Substitutions in a nanobody against Csm2

The target was the CRISPR system Cms protein Csm2 from Thermosyntropha, possibly a single domain of it: MAQTAAKSQDLIERARSIVEDMKGNDGKLAITTSQIRKFLAGVNRLENKYRIFKNDYISQHGRKPDKLPAEMEQEIRFLEVKLIYQVGRENNNYKKEKLKQFYNHLAPDIKNIGNNPEKFEEFCRLMEAITAFHKYEGGGE

The starting binder was a nanobody (VHH): EVQLVESGGGLVQAGGSLRLSCVASGITIEKRYMAWYRQPPGNERDWVATIHRGRTYYADSVKGRFTVSRDNAKNTLYLQMNSLEPEDTATYYCWDSRNNIWGQGTLVTVSS

This is the structural model for those sequences.
């Protein structure tokens, strides 16, 4: 119980810190949900793909898988491309820097998932929290 | 132009302590989102600890044993590691999120 509560709090605080870095000096969010929409959709699609794989694996083997499906490692790495694309197309220097900082915050986590299901699930939970804080702060469409 | 240089790694017995340093140049580390990661032999890099403004966050495996801090006057990030265990054996890396820049790493070996 205490460990679960502490883990949830650290995840929330990491997400809050990341969203705070997306704010400008005026306290307003510099990037919108529409700018990161394809990235978020990619994360959700992969999460759903893993959930189906995990349930089937447990049904057949009676335990959770030790590794992600073979093709998912590359699909997860490709999530970075969706953010890099948005950085490259942003013409406002200030907003571009904030998008780049958002990408930089996530890049180590994405790169270090490898084929590890626990790291992937943690990443998905982090993204859920980031999305929630971004919407709460008025990130908009 | 931006460089992070780690030091302080070495061989230590289980239960011991080490303090790692990360000296930054080309940036001012005050208030920045910075982190320590570690890479155990033959494995991926794992997040260890983050400092952002006045807040610190820790991986469950090190919480209560490790403390991240910084000295703004020296432009240096620290990782105080106490009650070290063999599972803490890894190369430790300092990371600056804004530039996505890593140091060269410093090896910590914890013997039983």
């Amino acid at each position: 119980m205490a460990q679960t509560a502490a883990k949830s709090q650290d995840l929330i605080e990491r997400a809050r810190s990341i969203v705070e870095d997306m704010k400008g000096n005026d306290g307003k969010l510099a990037i919108t949900t529409s700018q990161i929409r394809k990235f978020l959709a990619g994360v959700n699609r992969l999460e759903n793909k893993y959930r189906i794989f995990k349930n089937d694996y447990i049904s057949q083997h009676g335990r959770k898988p030790d590794k992600l499906p073979a093709e998912m490692e590359q699909e997860i790495r490709f999530l970075e491309v969706k953010l890099i694309y948005q950085v490259g197309r942003e013409n406002n220097n200030y907003k571009k820097e904030k998008l780049k900082q958002f990408y930089n915050h996530l890049a180590p986590d994405i790169k270090n998932i490898g084929n590890n299901p626990e790291k992937f699930e943690e990443f998905c939970r982090l993204m859920e929290a980031i999305t929630a804080f971004h919407k709460y702060e008025g990130g908009g469409e | 132009e931006v460089q992070l240089v780690e030091s302080g790694g070495g061989l230590v017995q289980a239960g011991g302590s080490l303090r790692l340093s990360c000296v930054a140049s080309g940036i001012t580390i005050e208030k920045r989102y910075m982190a320590w990661y570690r890479q155990p032999p033959g494995n991926e890099r794992d997040w260890v600890a983050t400092i952002h403004r006045g807040r610190t966050y820790y991986a469950d495996s090190v919480k209560g044993r490790f403390t991240v801090s910084r000295d703004n006057a020296k432009n240096t990030l620290y990782l105080q590691m106490n009650s070290l265990e063999p599972e803490d054996t890894a190369t430790y890396y300092c990371w600056d999120s804004r530039n996505n820049i890593w140091g060269q790493g410093t090896l910590v070996t914890v013997s039983s």

The site was mostly helical, taking in target residues from about D10 to D21 and from about Q101 to K119. In the starting model, binder Y33, H52 and Y57 gathered around target S17, while the binder's CDR3 lay against target Q101, N104, H105 and P108. Numbering runs sequentially along each chain and follows no antibody scheme.

Nothing was measured: all structures and effects on binding were computed. Each candidate was built on the best design so far, the incumbent, and compared with it.

1. R98Q was, by prediction, a loss for binding. In CDR3, binder R98 had rested against target Q101 and made a backbone hydrogen bond with target N104. Glutamine is shorter and uncharged but could in principle keep a backbone bond, which suggested that the arginine's reach or charge mattered. The variant had no reliable pose in which to check this.

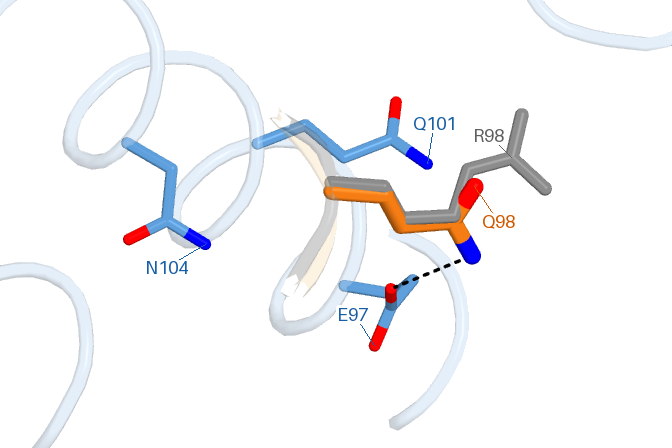
R98Q, with the old side chain in gray, the new one in orange, and target E97, Q101 and N104 in blue. The close-ups each come from a single predicted structure, whose polar contacts are dashed; only those that persist from model to model count as bonds in the text.

2. With Y33E installed, the nanobody was predicted to be a far inferior binder. The ring of binder Y33, in CDR1, had lain against target S17, I18 and H105. The variant could not be placed with confidence, and a likely cost was putting a negative charge where a broad aromatic surface had packed.

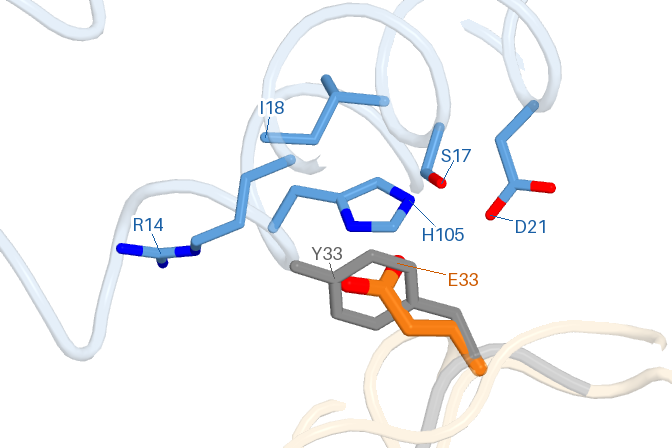
Y33E laid onto the earlier design's pose, with target R14, S17, I18, D21 and H105.

3. The Y33L variant's modelled binding fell far short of the incumbent's. Leucine offered a hydrophobic replacement for the CDR1 tyrosine beside target S17, I18 and H105, yet no dependable pose emerged. Hydrophobicity alone seemed insufficient without the flat ring, the hydroxyl or both.

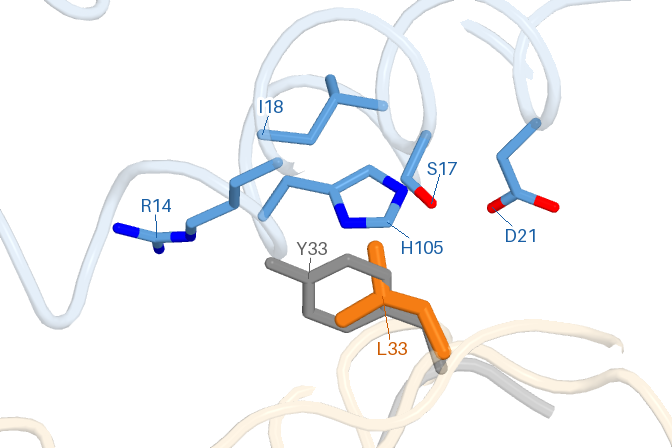
Y33L, with target R14, S17, I18, D21 and H105.

4. The computed effect of Y58R on binding was about neutral. Binder Y58, in CDR2, had only grazed target D10, and arginine did likewise, as might be expected at the rim of an interface. Elsewhere, binder D46 gained a hydrogen bond to target N112 and binder D60 a salt bridge with target K7, without evident benefit. The starting design remained the incumbent.

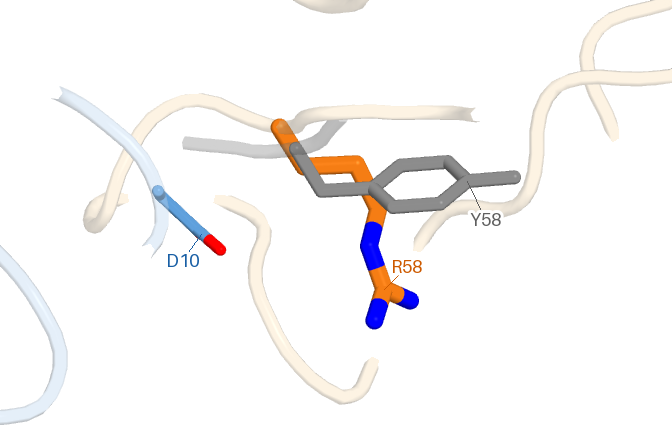
Y58R, with target D10.

5. For the N100K variant, binding was predicted to deteriorate sharply. Binder N100, in CDR3, had sat against target N104, whereas the lysine variant found no convincing placement. A longer, charged side chain may have been hard to fit so close to the target helix.

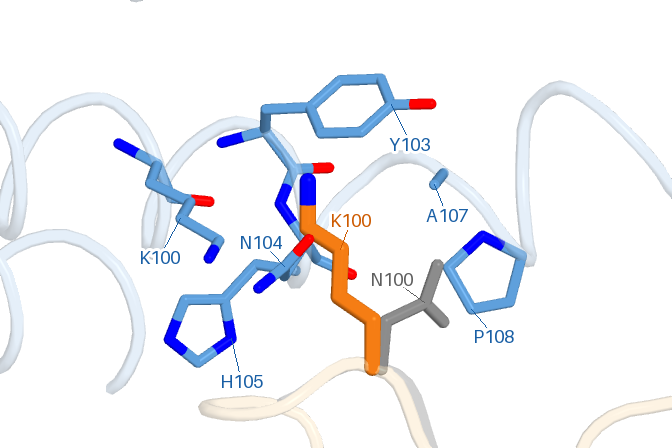
Binder N100K laid onto the earlier design's pose, with target K100, Y103, N104, H105, A107 and P108.

6. S97N read as a loss for predicted binding. Binder S97, in CDR3, had made a backbone hydrogen bond with target N104. The larger, polar amide might have disturbed that close approach, although the variant's pose was too uncertain to show it.

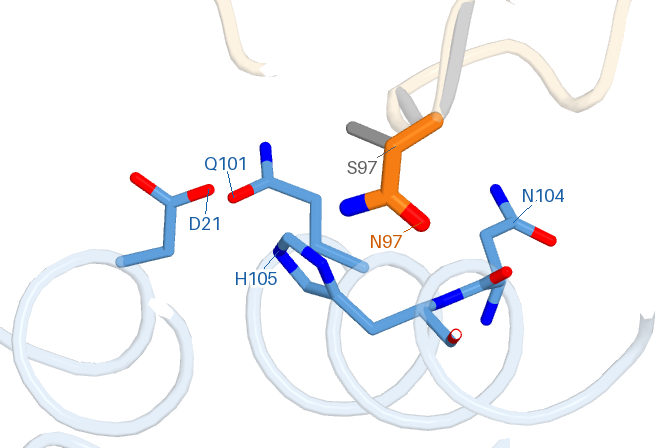
S97N laid onto the earlier design's pose, with target D21, Q101, N104 and H105.

7. With Y57F and Y58D installed in CDR2, the nanobody was expected to be a roughly equivalent binder. Binder F57 lost the tyrosine's hydrogen bonds to target S17 and the E13 backbone, but kept its packing against target E13, R14 and S17 and also reached D10. Where Y58 had only brushed target D10, binder D58 made a backbone hydrogen bond to it, at the price of bringing like charges together. Binder D60 also gained a salt bridge with target K7. Either the hydroxyl at 57 was dispensable or gains and losses cancelled, and neither substitution was kept.

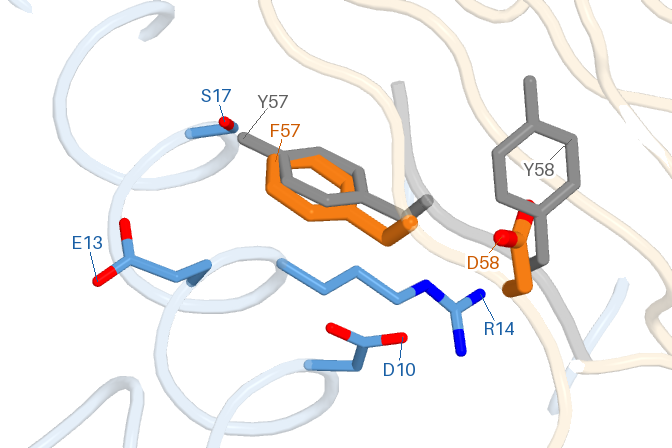
Y57F and Y58D, with target D10, E13, R14 and S17.

8. The N100L variant greatly underperformed the incumbent in predicted binding. No trustworthy pose showed what became of the asparagine's contact with target N104. Since neutral leucine fared poorly as lysine had, bulk or shape looked a likelier shared problem at this CDR3 position than charge.

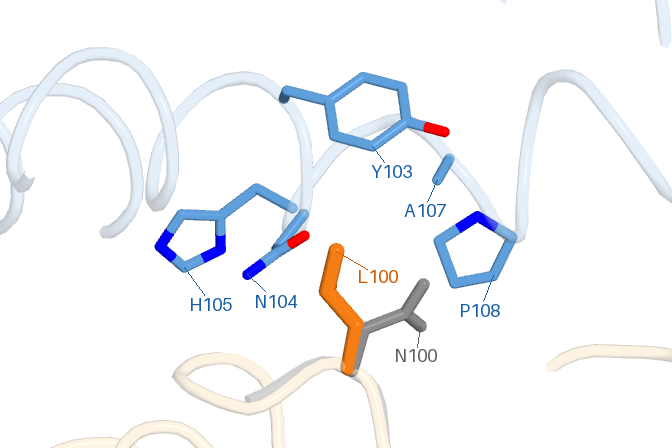
N100L laid onto the earlier design's pose, with target Y103, N104, H105, A107 and P108.

9. The effect of Y33R on modelled binding was strongly detrimental. The tyrosine's packing on target S17, I18 and H105 gave way to an uncertain pose. With acidic, aliphatic and basic replacements all disfavored, binder position 33 appeared to depend on the tyrosine's particular shape and chemistry.

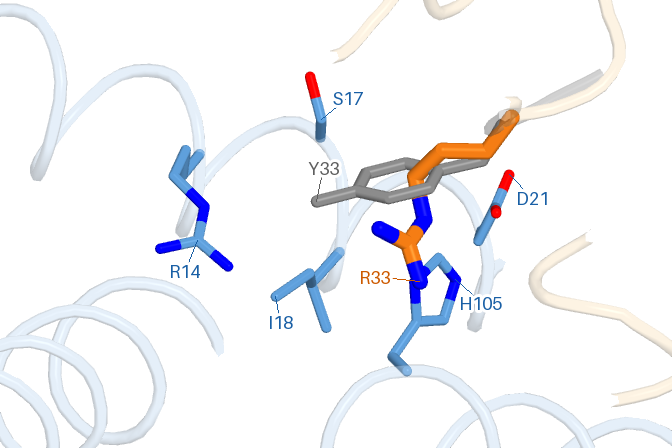
Y33R laid onto the earlier design's pose, with target R14, S17, I18, D21 and H105.

10. For the variant carrying H52F and S97T, binding was predicted to improve greatly. In CDR2, binder H52 had packed against and hydrogen-bonded to target S17 and D21, whereas F52 lay against target E20 and D21 without those bonds. In CDR3, binder T97 kept the backbone hydrogen bond with target N104 and added packing on Q101 and H105, plausibly through its extra methyl group. Binder Y33 traded target I18 for D21, and binder Y57 lost its packing on target R14 and its bond to the E13 backbone. Better packing may have outweighed the lost polar contacts, but this candidate could not separate the substitutions. Both were carried into the new incumbent.

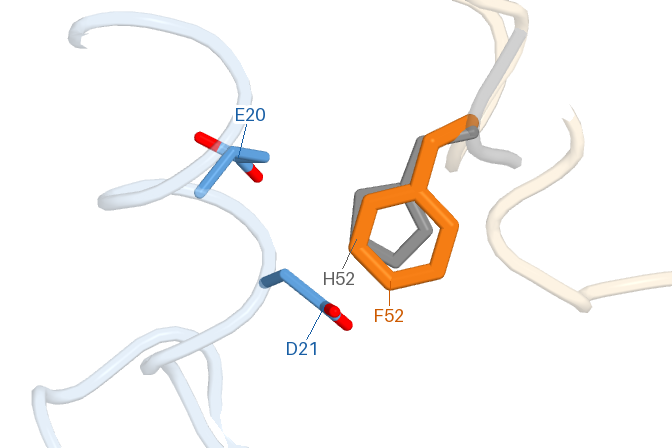
H52F, with the old binder laid onto the new pose and target E20 and D21 drawn.

11. W95L amounted to a large loss for computed binding. Binder W95, at the base of CDR3, had covered target N104 and H105 in the incumbent. The leucine variant could not be positioned reliably, perhaps because the broad indole had supported that contact or the shape of the loop.

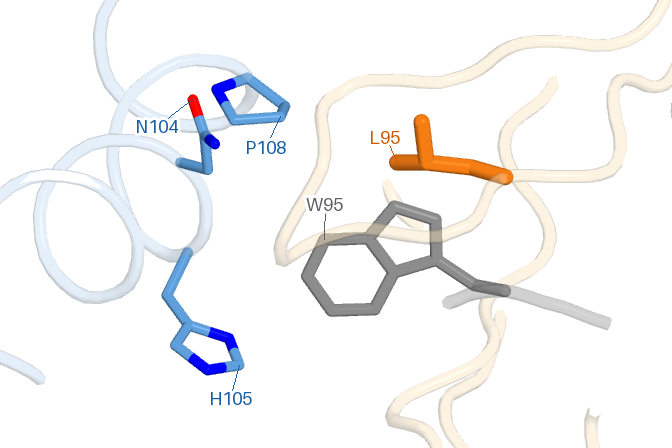
W95L, with target N104, H105 and P108.

12. With F52V installed, the nanobody was predicted to be a superior binder. Valine touched target E20 and D21 as phenylalanine had, so the contact changes lay elsewhere. Binder R55 gained packing on target E20, and binder R98 gained a salt bridge with target E97 and a backbone hydrogen bond with N104. Binder Y37 lost a hydrogen bond to target R14, while binder E44 and N100 eased away from target N112 and N104, respectively. The smaller side chain may have let the loops settle more favorably, and V52 was carried forward.

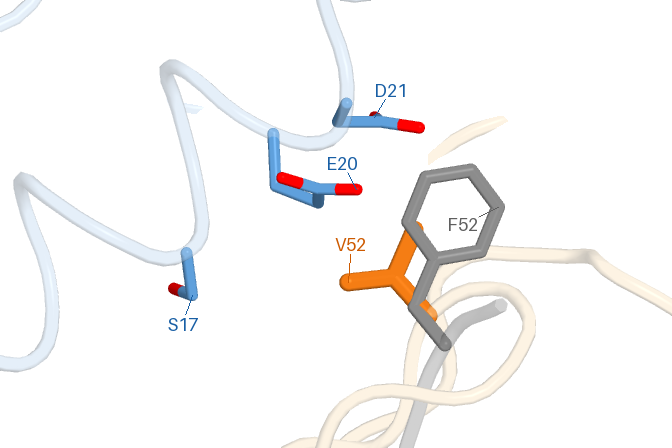
F52V, with target S17, E20 and D21.

13. The Y57K variant's predicted binding lagged far behind the incumbent's. Binder Y57, in CDR2, had by then come to rest on target R16 and S17. Lysine removed the ring and could have brought a positive charge near target R16, but with no credible pose, repulsion remained a conjecture.

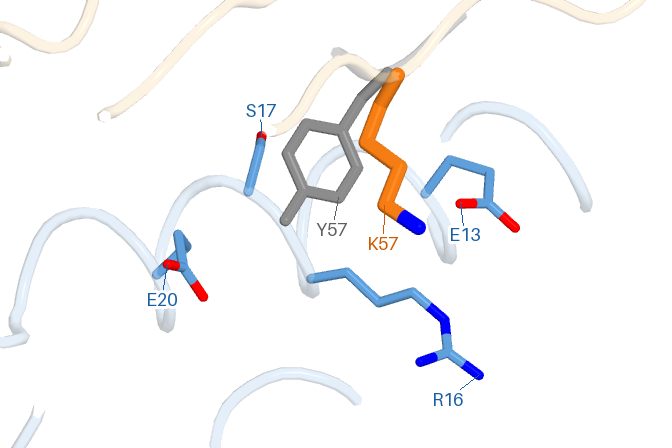
Y57K, with target E13, R16, S17 and E20.

14. The computed effect of Y33L, made this time on the updated incumbent, was strongly detrimental. Binder L33 still reached target D21 and H105 but lost the tyrosine's hydrogen bond and packing with target S17. Binder W95, T97 and N100 gained packing on target H105, Q101 and N104, respectively, while binder V52 lost target D21 and binder W95 lost target P108. The rearrangement apparently could not make up for leaving target S17.

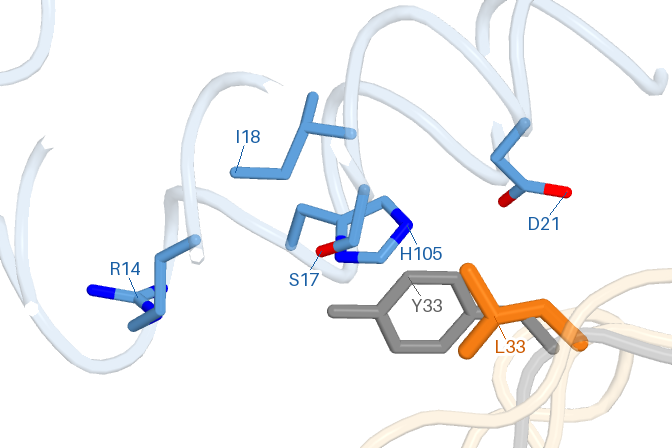
Y33L, with target R14, S17, I18, D21 and H105.

15. For the N100A variant, binding was expected to improve. Binder N100 had only skimmed target N104 in the incumbent, whereas alanine packed against it. Binder T97 gained contact with target Q101 as binder R98 lost it, and binder W95 withdrew from target N104 and P108. A small side chain plausibly let CDR3 sit closer at this point, consistent with the poor showing of lysine and leucine in the starting design. A100 joined the incumbent.

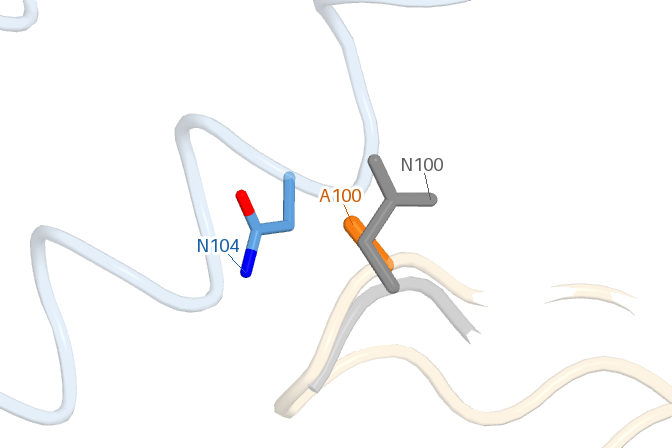
N100A, with target N104.

16. Y33A came out as a large loss for predicted binding. Binder A33 retained only the contact with target D21, giving up the hydrogen bond to S17 and the packing on S17 and H105. Binder T97 also lost target Q101. A methyl group seemed too short to span the target helices as tyrosine had.

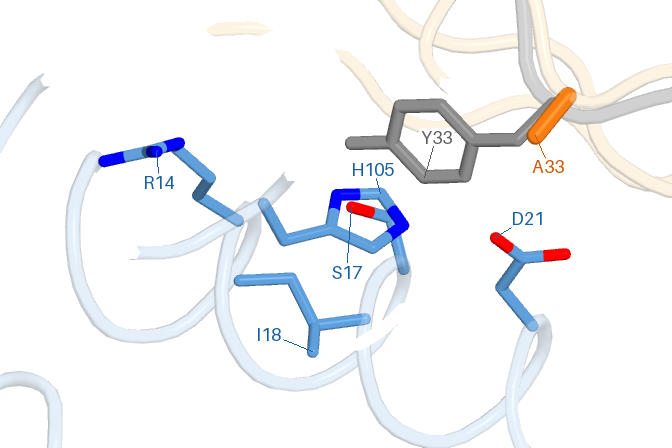
Y33A, with target R14, S17, I18, D21 and H105.

17. With T97S installed, the nanobody was modelled as an about equivalent binder. Binder S97 kept the backbone hydrogen bond with target N104 and the packing on H105, and exchanged packing on target Q101 and N104 for a hydrogen bond to D21. Binder W95 gained contact with target N104 and H105, while binder V52 lost target D21. This reversion hinted that position 52 had supplied much of the gain in candidate 10, though the background had since changed. The incumbent kept T97.

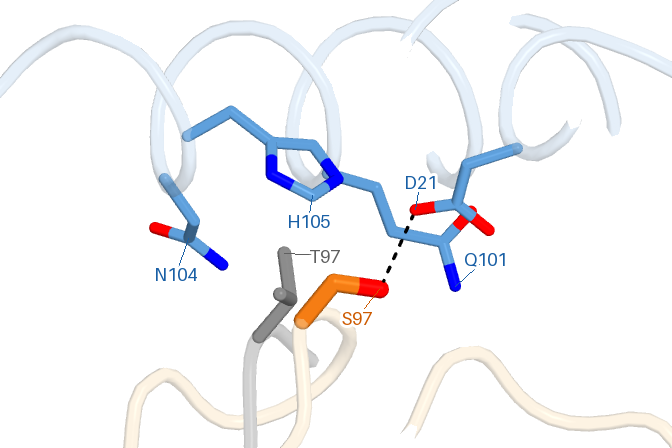
T97S, with target D21, Q101, N104 and H105.

The best design was candidate 15, which differed from the start by H52V, S97T and N100A. It was predicted to bind far better than the starting nanobody, and its interface was modelled with confidence.

Final sequence: EVQLVESGGGLVQAGGSLRLSCVASGITIEKRYMAWYRQPPGNERDWVATIVRGRTYYADSVKGRFTVSRDNAKNTLYLQMNSLEPEDTATYYCWDTRNAIWGQGTLVTVSS

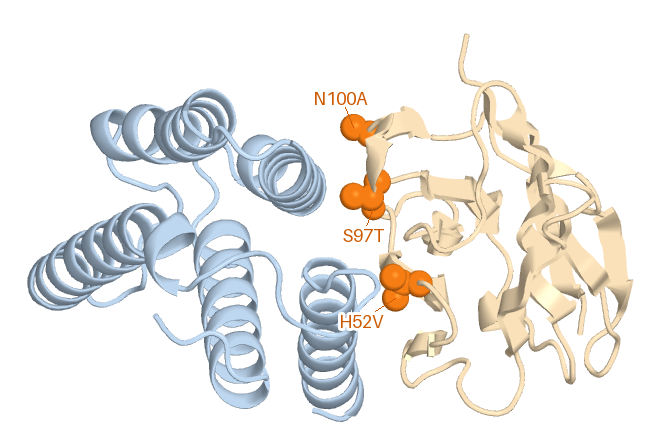
The whole final complex, with the target in pale blue, the binder in pale orange, and the side chains changed by H52V, S97T and N100A as orange spheres.

Against this target, the predictions favored aromatic anchors with compact residues beside them. Binder Y33 hydrogen-bonded to target S17 and spanned D21 and H105, and glutamate, leucine, arginine and alanine were all heavily disfavored in its place. Binder position 57, against target R16, S17 and E20, appeared to need a ring: phenylalanine was tolerated alongside Y58D, whereas lysine was very costly in a later design. Binder W95 was much preferred to leucine, although its direct contacts had faded in the final model.

Among the compact residues, the predictions favored valine at binder position 52 against target E20 and D21, threonine or serine over asparagine at binder 97 beside target N104 and H105, and alanine at binder 100 against target N104, where lysine and leucine were choices to avoid. Around this core, binder R53 and R55 formed salt bridges with target E20, and binder R98 with target E97. Of those arginines only R98 was varied, and glutamine weakened predicted binding. Substitutions at the peripheral binder position 58 brought no computed advantage, even when polar contacts were added.